The target is a DUF2283 domain-containing protein from Actinomycetota, possibly one domain of the full protein, and the binder is an antibody Fv.

Target: MPDDYEIAVDFMDMTNDRHLWARAADARPGLELSIGRHVVVGDEDADPKVARIVAIDADGNVELEVLPGSVESHSDLLAPA

Starting Fv: VH: QVQLQESGPGLVKPSETLSLTCTVSGSFGRDHDWHWVRQPPGKGLEGLGVIMGRGSPSYNSALMSRVTISKDNSKSQVSLKMSSLTAADTAVYYCARASFDDDSIVWGQGTTVTVSS VL: DIQMTQSPSSLSASLGDRVTISCSASQGISHSLNWYQQKPDGTVKLLIYYSSLLESGVPSRFSGSGSGTDYTLTISSLQPEDIATYYCQQGSSSGMTFGGGTKLEIK

Predicted starting complex, target first:
């Protein structure tokens, strides 16, 4: 998994509402997941995107809303390096 | 560069079915969503529905009983069918492509449809 | 179903003026709002997406802002080529939902 995103996703699974589900196992080790947090998501075939965690289920799976625009366009939503 | 061109009959009779085609030159893939939008004379824009790149159509709830949107990947075409036409369906009809990759939305030039006896 | 209310329905302003157009959604839309320009010849062009992101090739005098239900399009210094009708649009699972439009004229 490339270092330029934090959660691996498949953008082709995205709903019309721009939502995806990912498992905690698809996230970088040690990434804290909380509702409202913005994270960088990606797959091998596309540029990474910013997503917001909108739900976490009982099994630790996360629902993500994928934001339009580049990661740079949303840099203010991401935690400082 | 992507270009979209709507085509179909300019004049259609009431009670008949409208059939429009949007022909796409340029990228036509699973990362694109395709919209149909119309504008009656002197009025605003009204979305008719969308078909996702994966072929999942969804429609404006006010029109969903009369509207079908489909696509043909091999021809790079998106189609609109609207049944049971009335004079209220007279409008300019546009197709538009929304691209996930670059967040672009590109519109066709529009085609005028008049519903008249 | 989400309704988009756009105001004013028409607007007349002088060259160089700052112009603001408002759009209100019937429920929160989380920045999922676009702004379009429709020229008098019917040509439609995306200006702003995701409430505030400027589409490539759009002049920087256009900007968008807002949150929740209330959004604005601003033209910082009105130019002659800005004569058009402007639409806000919410995109959702059932396609595009537009505001009623704002016809902009230059005095």
């Amino acid at each position: 998994m490339p270092d330029d995103y934090e959660i691996a996703v498949d953008f082709m699974d995205m709903t019309n509402d721009r939502h995806l589900w990912a498992r905690a196992a698809d996230a970088r080790p040690g990434l804290e997941l909380s509702i409202g947090r913005h994270v960088v998501v990606g797959d091998e075939d596309a540029d990474p995107k910013v997503a917001r965690i909108v739900a976490i289920d009982a099994d630790g799976n996360v629902e993500l809303e994928v934001l339009p625009g580049s990661v740079e366009s949303h840099s203010d939503l991401l935690a400082p390096a | 560069q992507v270009q979209l061109q709507e085509s179909g009959p300019g004049l259609v009779k009431p009670s008949e079915t409208l059939s429009l085609t949007c022909t796409v030159s340029g990228s036509f893939g699973r990362d694109h969503d395709w919209h149909w939008v119309r504008q009656p004379p002197g009025k605003g824009l009204e979305g008719l529905g969308v078909i996702m790149g994966r072929g999942s159509p969804s429609y404006n709830s006010a029109l969903m009983s009369r509207v079908t949107i489909s696509k043909d990947n091999s021809k790079s075409q998106v189609s609109l069918k609207m049944s049971s036409l009335t004079a209220a369906d007279t409008a300019v009809y546009y197709c538009a492509r929304a691209s996930f990759d670059d967040d672009s939305i590109v519109w066709g030039q529009g085609t005028t449809v008049t519903v008249s006896s | 179903d989400i309704q988009m209310t756009q105001s004013p329905s028409s607007l007349s302003a002088s060259l160089g003026d700052r112009v603001t157009i408002s759009c209100s959604a019937s429920q929160g839309i989380s920045h999922s709002l676009n702004w379009y320009q429709q020229k008098p010849d019917g040509t439609v062009k995306l200006l702003i997406y995701y409430s505030s992101l400027l589409e490539s090739g759009v002049p920087s005098r256009f900007s968008g802002s807002g949150s929740g239900t209330d959004y604005t399009l601003t033209i910082s210094s009105l130019q002659p080529e800005d004569i058009a009708t402007y639409y806000c649009q919410q995109g959702s699972s059932s396609g595009m939902t537009f505001g009623g439009g704002t016809k902009l004229e230059i005095k």

The site combines the target's helix and loop from Asp10 to Asn16, strand residues Arg18, Lys49, Glu65 and Val66, and the loop around Pro68. Initially, heavy-chain Phe100 sits amid target Phe11, Met14, Arg18, Lys49 and Val66, while light-chain Tyr49 and Tyr50 rest against target Pro68. Each chain is numbered sequentially. All structures and binding outcomes here are computed, not measured.

## Light-chain Ser94

Mutating light-chain Ser94 to Ala leaves predicted affinity essentially unchanged. Neither side chain makes a steady target contact from this CDR-L3 position, so the starting design remains the current lead.

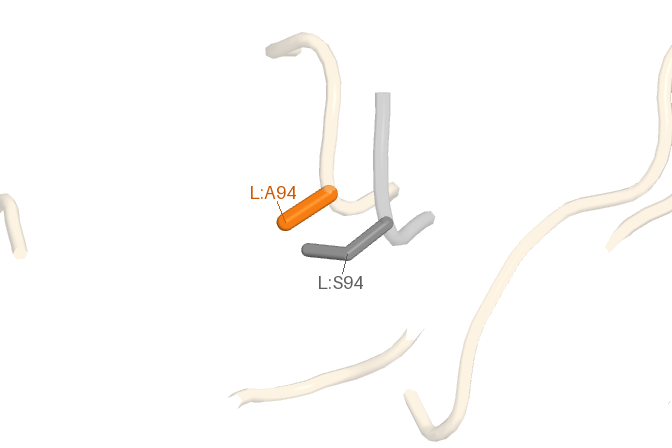
Light-chain Ser94 to Ala, with no target residue near enough to draw; close-ups show old side chains gray, new ones orange and target residues blue. In every panel, a dashed line is a polar contact in that particular model; the text counts only contacts that most of the models share.

## Heavy-chain Phe100 and Asp103

Changing heavy-chain Phe100 to Ala and Asp103 to Tyr is predicted to impair binding. These CDR-H3 mutations remove the ring nestled among target Phe11, Met14 and Val66, and the carboxylate that pairs with target Lys49. The variant cannot be placed reliably, so its contacts are unknown and either loss could be responsible.

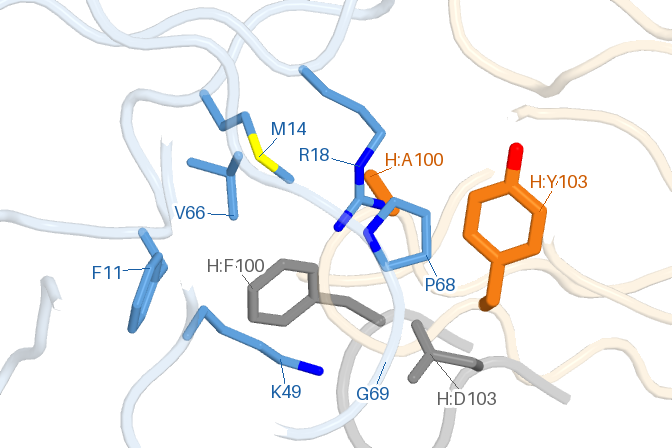
Heavy-chain Phe100 to Ala and Asp103 to Tyr, overlaid on the earlier pose beside target Phe11, Met14, Lys49 and Pro68.

## Light-chain Ser32

With light-chain Ser32 to Trp, predicted affinity rises. The CDR-L1 serine has no steady contact, whereas the indole lies against target Arg18, Glu65, Leu67 and Pro68 and hydrogen-bonds to Glu65. A broad ring carrying a donor seems well suited to this partly charged, partly nonpolar patch. Although light-chain Ser93 loses a backbone hydrogen bond to target Asp17, this variant becomes the current lead.

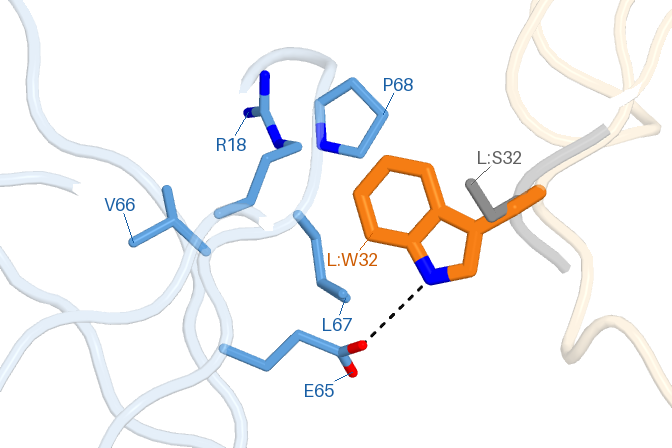
Light-chain Ser32 to Trp, with target Arg18, Glu65, Val66, Leu67 and Pro68.

## Heavy-chain Asp31 and Asp33

The variant combining heavy-chain Asp31 to Leu and Asp33 to Phe ranks higher. In CDR-H1, Asp31 only grazes target Met12 and Asp33 has no stable partner. Now Leu31 covers target Phe11 and Met12, and Phe33 meets Met14, Asn16 and Arg18. Replacing charges with hydrophobic groups probably buries this greasy stretch better. Heavy-chain Arg54 also gains a salt bridge to target Asp13, and heavy-chain Ser56 and Ser58 gain hydrogen bonds to target Asn16. Both mutations carry forward, their separate contributions unknown.

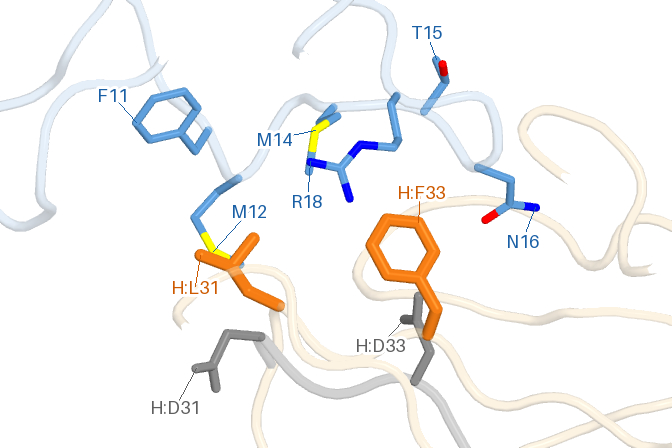
Heavy-chain Asp31 to Leu and Asp33 to Phe, with target Phe11, Met12, Met14, Asn16 and Arg18.

## Heavy-chain Phe100

Heavy-chain Phe100 to Ile is predicted to be damaging. Isoleucine keeps the contact with target Met14 and a backbone hydrogen bond to Lys49, but no longer lies against Phe11, Arg18, Lys49 or Val66. Hydrophobicity alone seems insufficient without the ring's reach, and Phe100 stays.

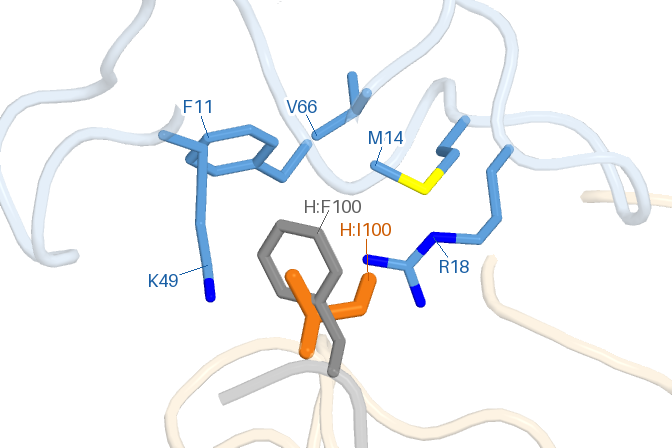
Heavy-chain Phe100 to Ile, among target Phe11, Met14, Arg18, Lys49 and Val66.

## Heavy-chain Ile51 and Ser58

Predicted affinity falls with heavy-chain Ile51 to Met and Ser58 to Leu. In CDR-H2, position 51 loses its marginal contact with target Asn16, and Leu58 cannot make serine's hydrogen bond to that residue. Heavy-chain Arg54 also slips off target Met12, and light-chain Trp32 off target Val66. The lost hydrogen bond may contribute, but neither mutation is isolated and neither is kept.

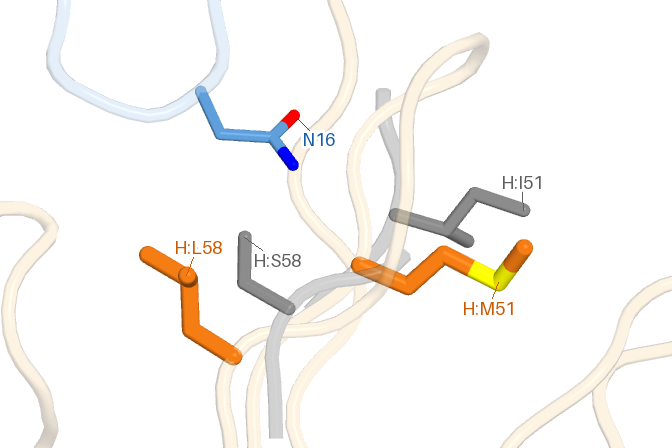
Heavy-chain Ile51 to Met and Ser58 to Leu, near target Asn16.

## Light-chain Trp32 and Tyr50

Light-chain Trp32 to Tyr together with Tyr50 to Val ranks far lower. Tyr32 retains target Arg18 and Pro68 but loses Glu65, Val66 and Leu67. In CDR-L2, Val50 touches target Pro68 and Gly69, giving up Leu67 and His74. Shrinking both aromatics likely strips cover from the Pro68 loop, and new contacts from light-chain Ser30 and His31 do not compensate. The current lead stands.

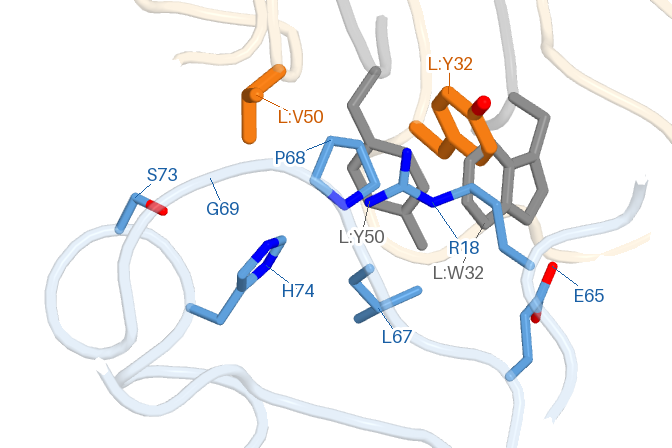
Light-chain Trp32 to Tyr and Tyr50 to Val, with target Arg18, Glu65, Leu67, Pro68 and His74.

## Heavy-chain Val50 and light-chain Ser92

Pairing heavy-chain Val50 to Tyr with light-chain Ser92 to Leu is predicted to impair binding. Val50 fits against target Asn16, whereas the bulkier tyrosine only brushes it, and heavy-chain Phe33 loses Asn16 too. Position 92 remains at the fringe of target Asn16 and Asp17. Crowding near Asn16 is a plausible cause, and the pair is dropped despite a new salt bridge from heavy-chain Arg30 to target Asp43.

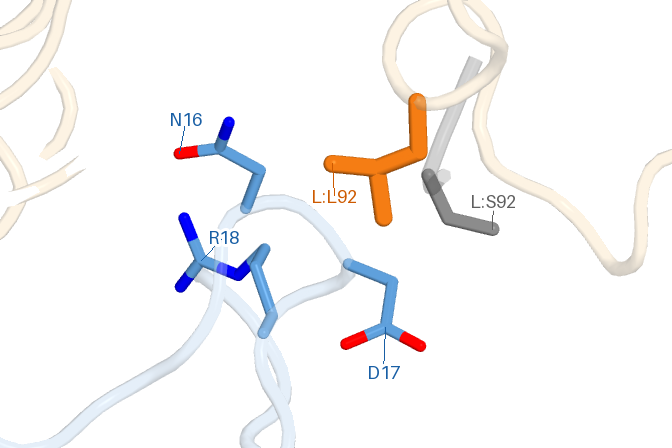
Light-chain Ser92 to Leu, with target Asn16, Asp17 and Arg18.

## Heavy-chain Ser58 and light-chain Trp32

Heavy-chain Ser58 to Asp with light-chain Trp32 to Tyr is predicted to be tolerated, leaving the current lead in place. Asp58 preserves the hydrogen bond to target Asn16. This time Tyr32 hydrogen-bonds to target Glu65 and keeps Arg18 and Pro68, though not Val66 or Leu67. Tyrosine can apparently serve here, which casts suspicion on light-chain Tyr50 to Val in the earlier pair, unless Asp58 is masking a cost.

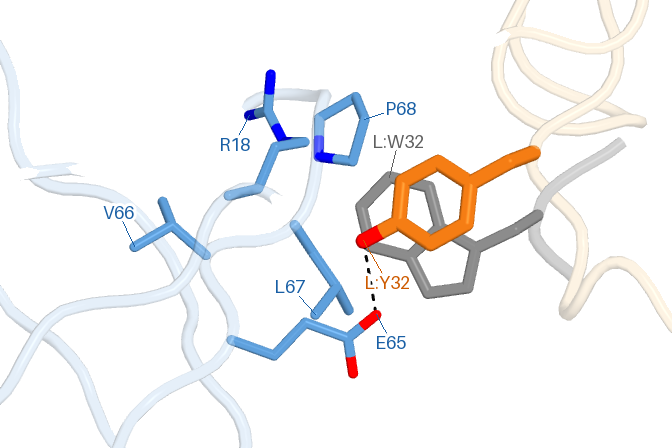
Light-chain Trp32 to Tyr, with target Arg18, Glu65, Val66, Leu67 and Pro68.

## Heavy-chain Phe33 and light-chain Ser92

A variant with heavy-chain Phe33 to Ile and light-chain Ser92 to Thr ranks lower. Where the ring spans target Met14, Asn16 and Arg18, isoleucine just skims Arg18. Thr92 is as peripheral as the serine, so the missing ring is the likelier explanation. Neither mutation carries forward.

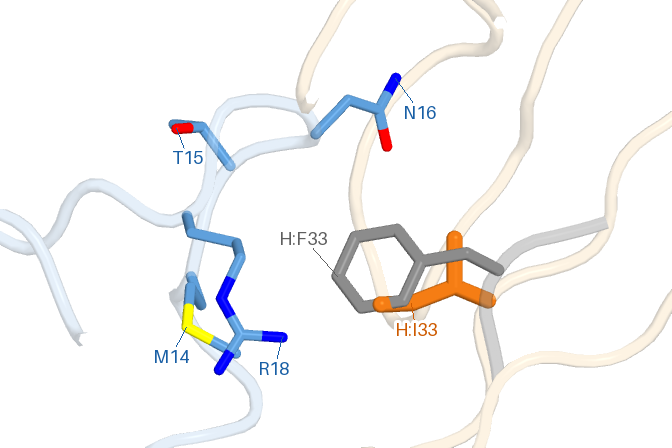
Heavy-chain Phe33 to Ile, with target Met14, Thr15, Asn16 and Arg18.

## Heavy-chain Ser56 and light-chain Tyr50

With heavy-chain Ser56 to Thr and light-chain Tyr50 to Leu, predicted affinity falls sharply. Position 56 loses its backbone hydrogen bond to target Asn16, and Leu50 holds target Pro68 but misses Leu67 and His74. Both variants replacing Tyr50 fare very poorly, suggesting that its ring matters, although each includes another mutation. The current lead is retained.

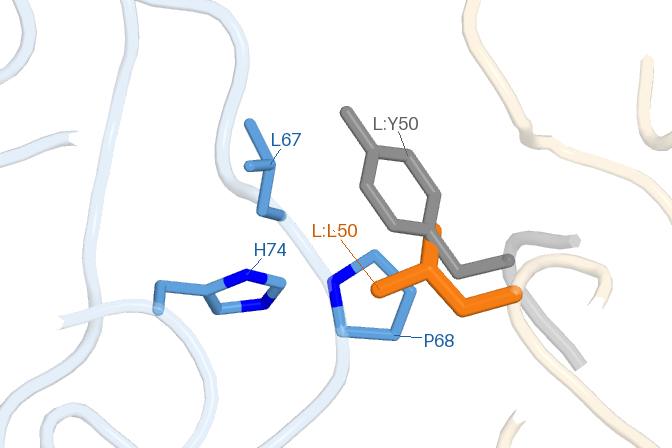
Light-chain Tyr50 to Leu, with target Leu67, Pro68 and His74.

## Heavy-chain Arg54

Heavy-chain Arg54 to Val makes little difference to predicted affinity. Valine gives up both the contact with target Met12 and the salt bridge to Asp13. The contacts do not explain this tolerance, though an exposed ion pair often contributes little in water. Arg54 stays.

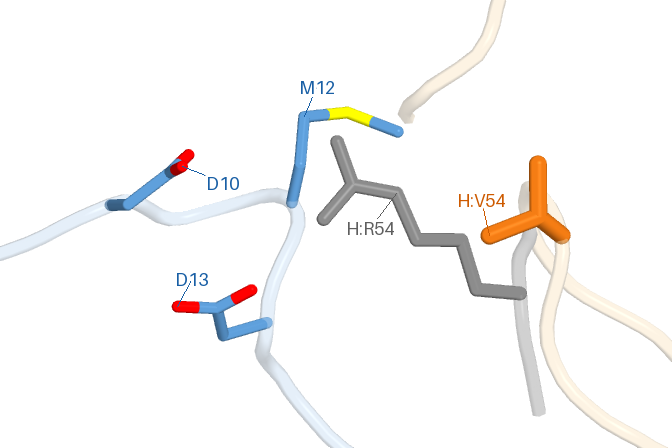
Heavy-chain Arg54 to Val, with target Asp10, Met12 and Asp13.

## Heavy-chain Phe100 and light-chain Ser93

The combination of heavy-chain Phe100 to Val and light-chain Ser93 to His is predicted to be damaging. Like isoleucine, valine keeps only target Met14 and the backbone hydrogen bond to Lys49. His93 settles against target Asp17, but apparently cannot make up for the ring. The variant is set aside.

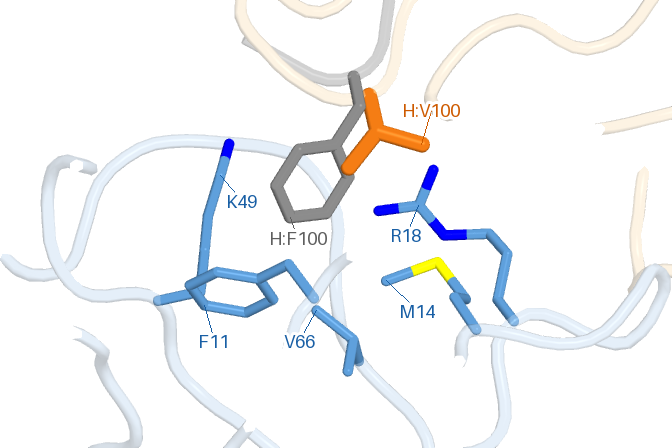
Heavy-chain Phe100 to Val, with target Phe11, Met14, Arg18, Lys49 and Val66.

## Heavy-chain Ser56 and light-chain Tyr49

Mutating heavy-chain Ser56 to Arg and light-chain Tyr49 to Met lowers predicted affinity. Arg56 loses the backbone hydrogen bond to target Asn16, while Met49, in the framework, still touches target Pro68. A flexible chain may fit proline less well than a flat ring, but either mutation could be the cause, and neither is kept.

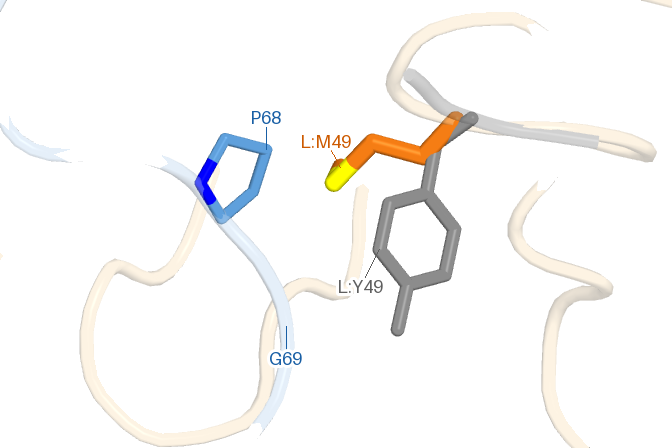
Light-chain Tyr49 to Met, with target Pro68 and Gly69.

## Heavy-chain His32 and Gly53

Heavy-chain His32 to Asn with Gly53 to Pro is predicted to be advantageous. Position 32 makes no steady contact either way, but Pro53 adds one with target Met12 and may stiffen CDR-H2. Heavy-chain Phe33 gains target Thr15. Hydrogen bonding to target Asn16 shifts from heavy-chain Ser56 and Ser58 to the backbone of light-chain Ser92 and Gly95, and heavy-chain Phe100 loses its bond to target Lys49. The gain belongs to the pair, and both carry forward.

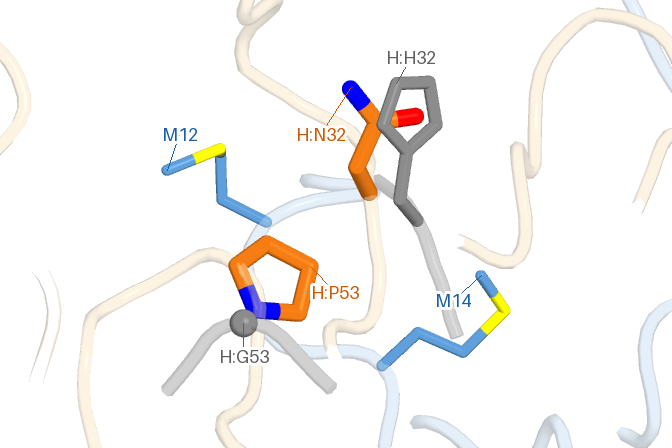
Heavy-chain His32 to Asn and Gly53 to Pro, with target Met12 and Met14.

## What the target wants

That last variant is the best overall, combining heavy-chain Leu31, Asn32, Phe33 and Pro53 with light-chain Trp32. It ranks far higher than the start, with a moderately confident modelled interface.

Final Fv: VH: QVQLQESGPGLVKPSETLSLTCTVSGSFGRLNFWHWVRQPPGKGLEGLGVIMPRGSPSYNSALMSRVTISKDNSKSQVSLKMSSLTAADTAVYYCARASFDDDSIVWGQGTTVTVSS VL: DIQMTQSPSSLSASLGDRVTISCSASQGISHWLNWYQQKPDGTVKLLIYYSSLLESGVPSRFSGSGSGTDYTLTISSLQPEDIATYYCQQGSSSGMTFGGGTKLEIK

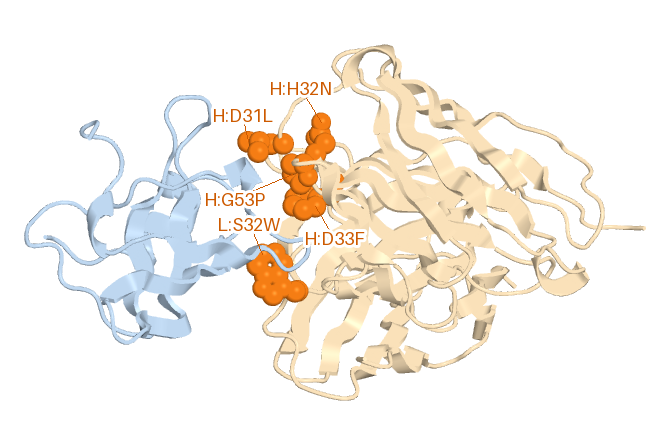
The final complex, with the target pale blue, the binder pale orange and side chains differing from the start as orange spheres.

The predictions favor broad aromatic coverage. On the heavy chain, that means Phe100 among target Phe11, Met14, Lys49 and Val66, and Phe33 along target Met14 to Asn16, with nonpolar Leu31 and Pro53 against target Met12. On the light chain, they favor an aromatic at position 32 that can hydrogen-bond to target Glu65, with Tyr50 and possibly Tyr49 against target Pro68.

Target Asn16 seems to suit compact neighbors and hydrogen-bond partners from either chain, while heavy-chain Arg54's salt bridge appears dispensable. The predictions argue against adding bulk around Asn16 and, above all, against trading the interface rings for smaller aliphatic side chains.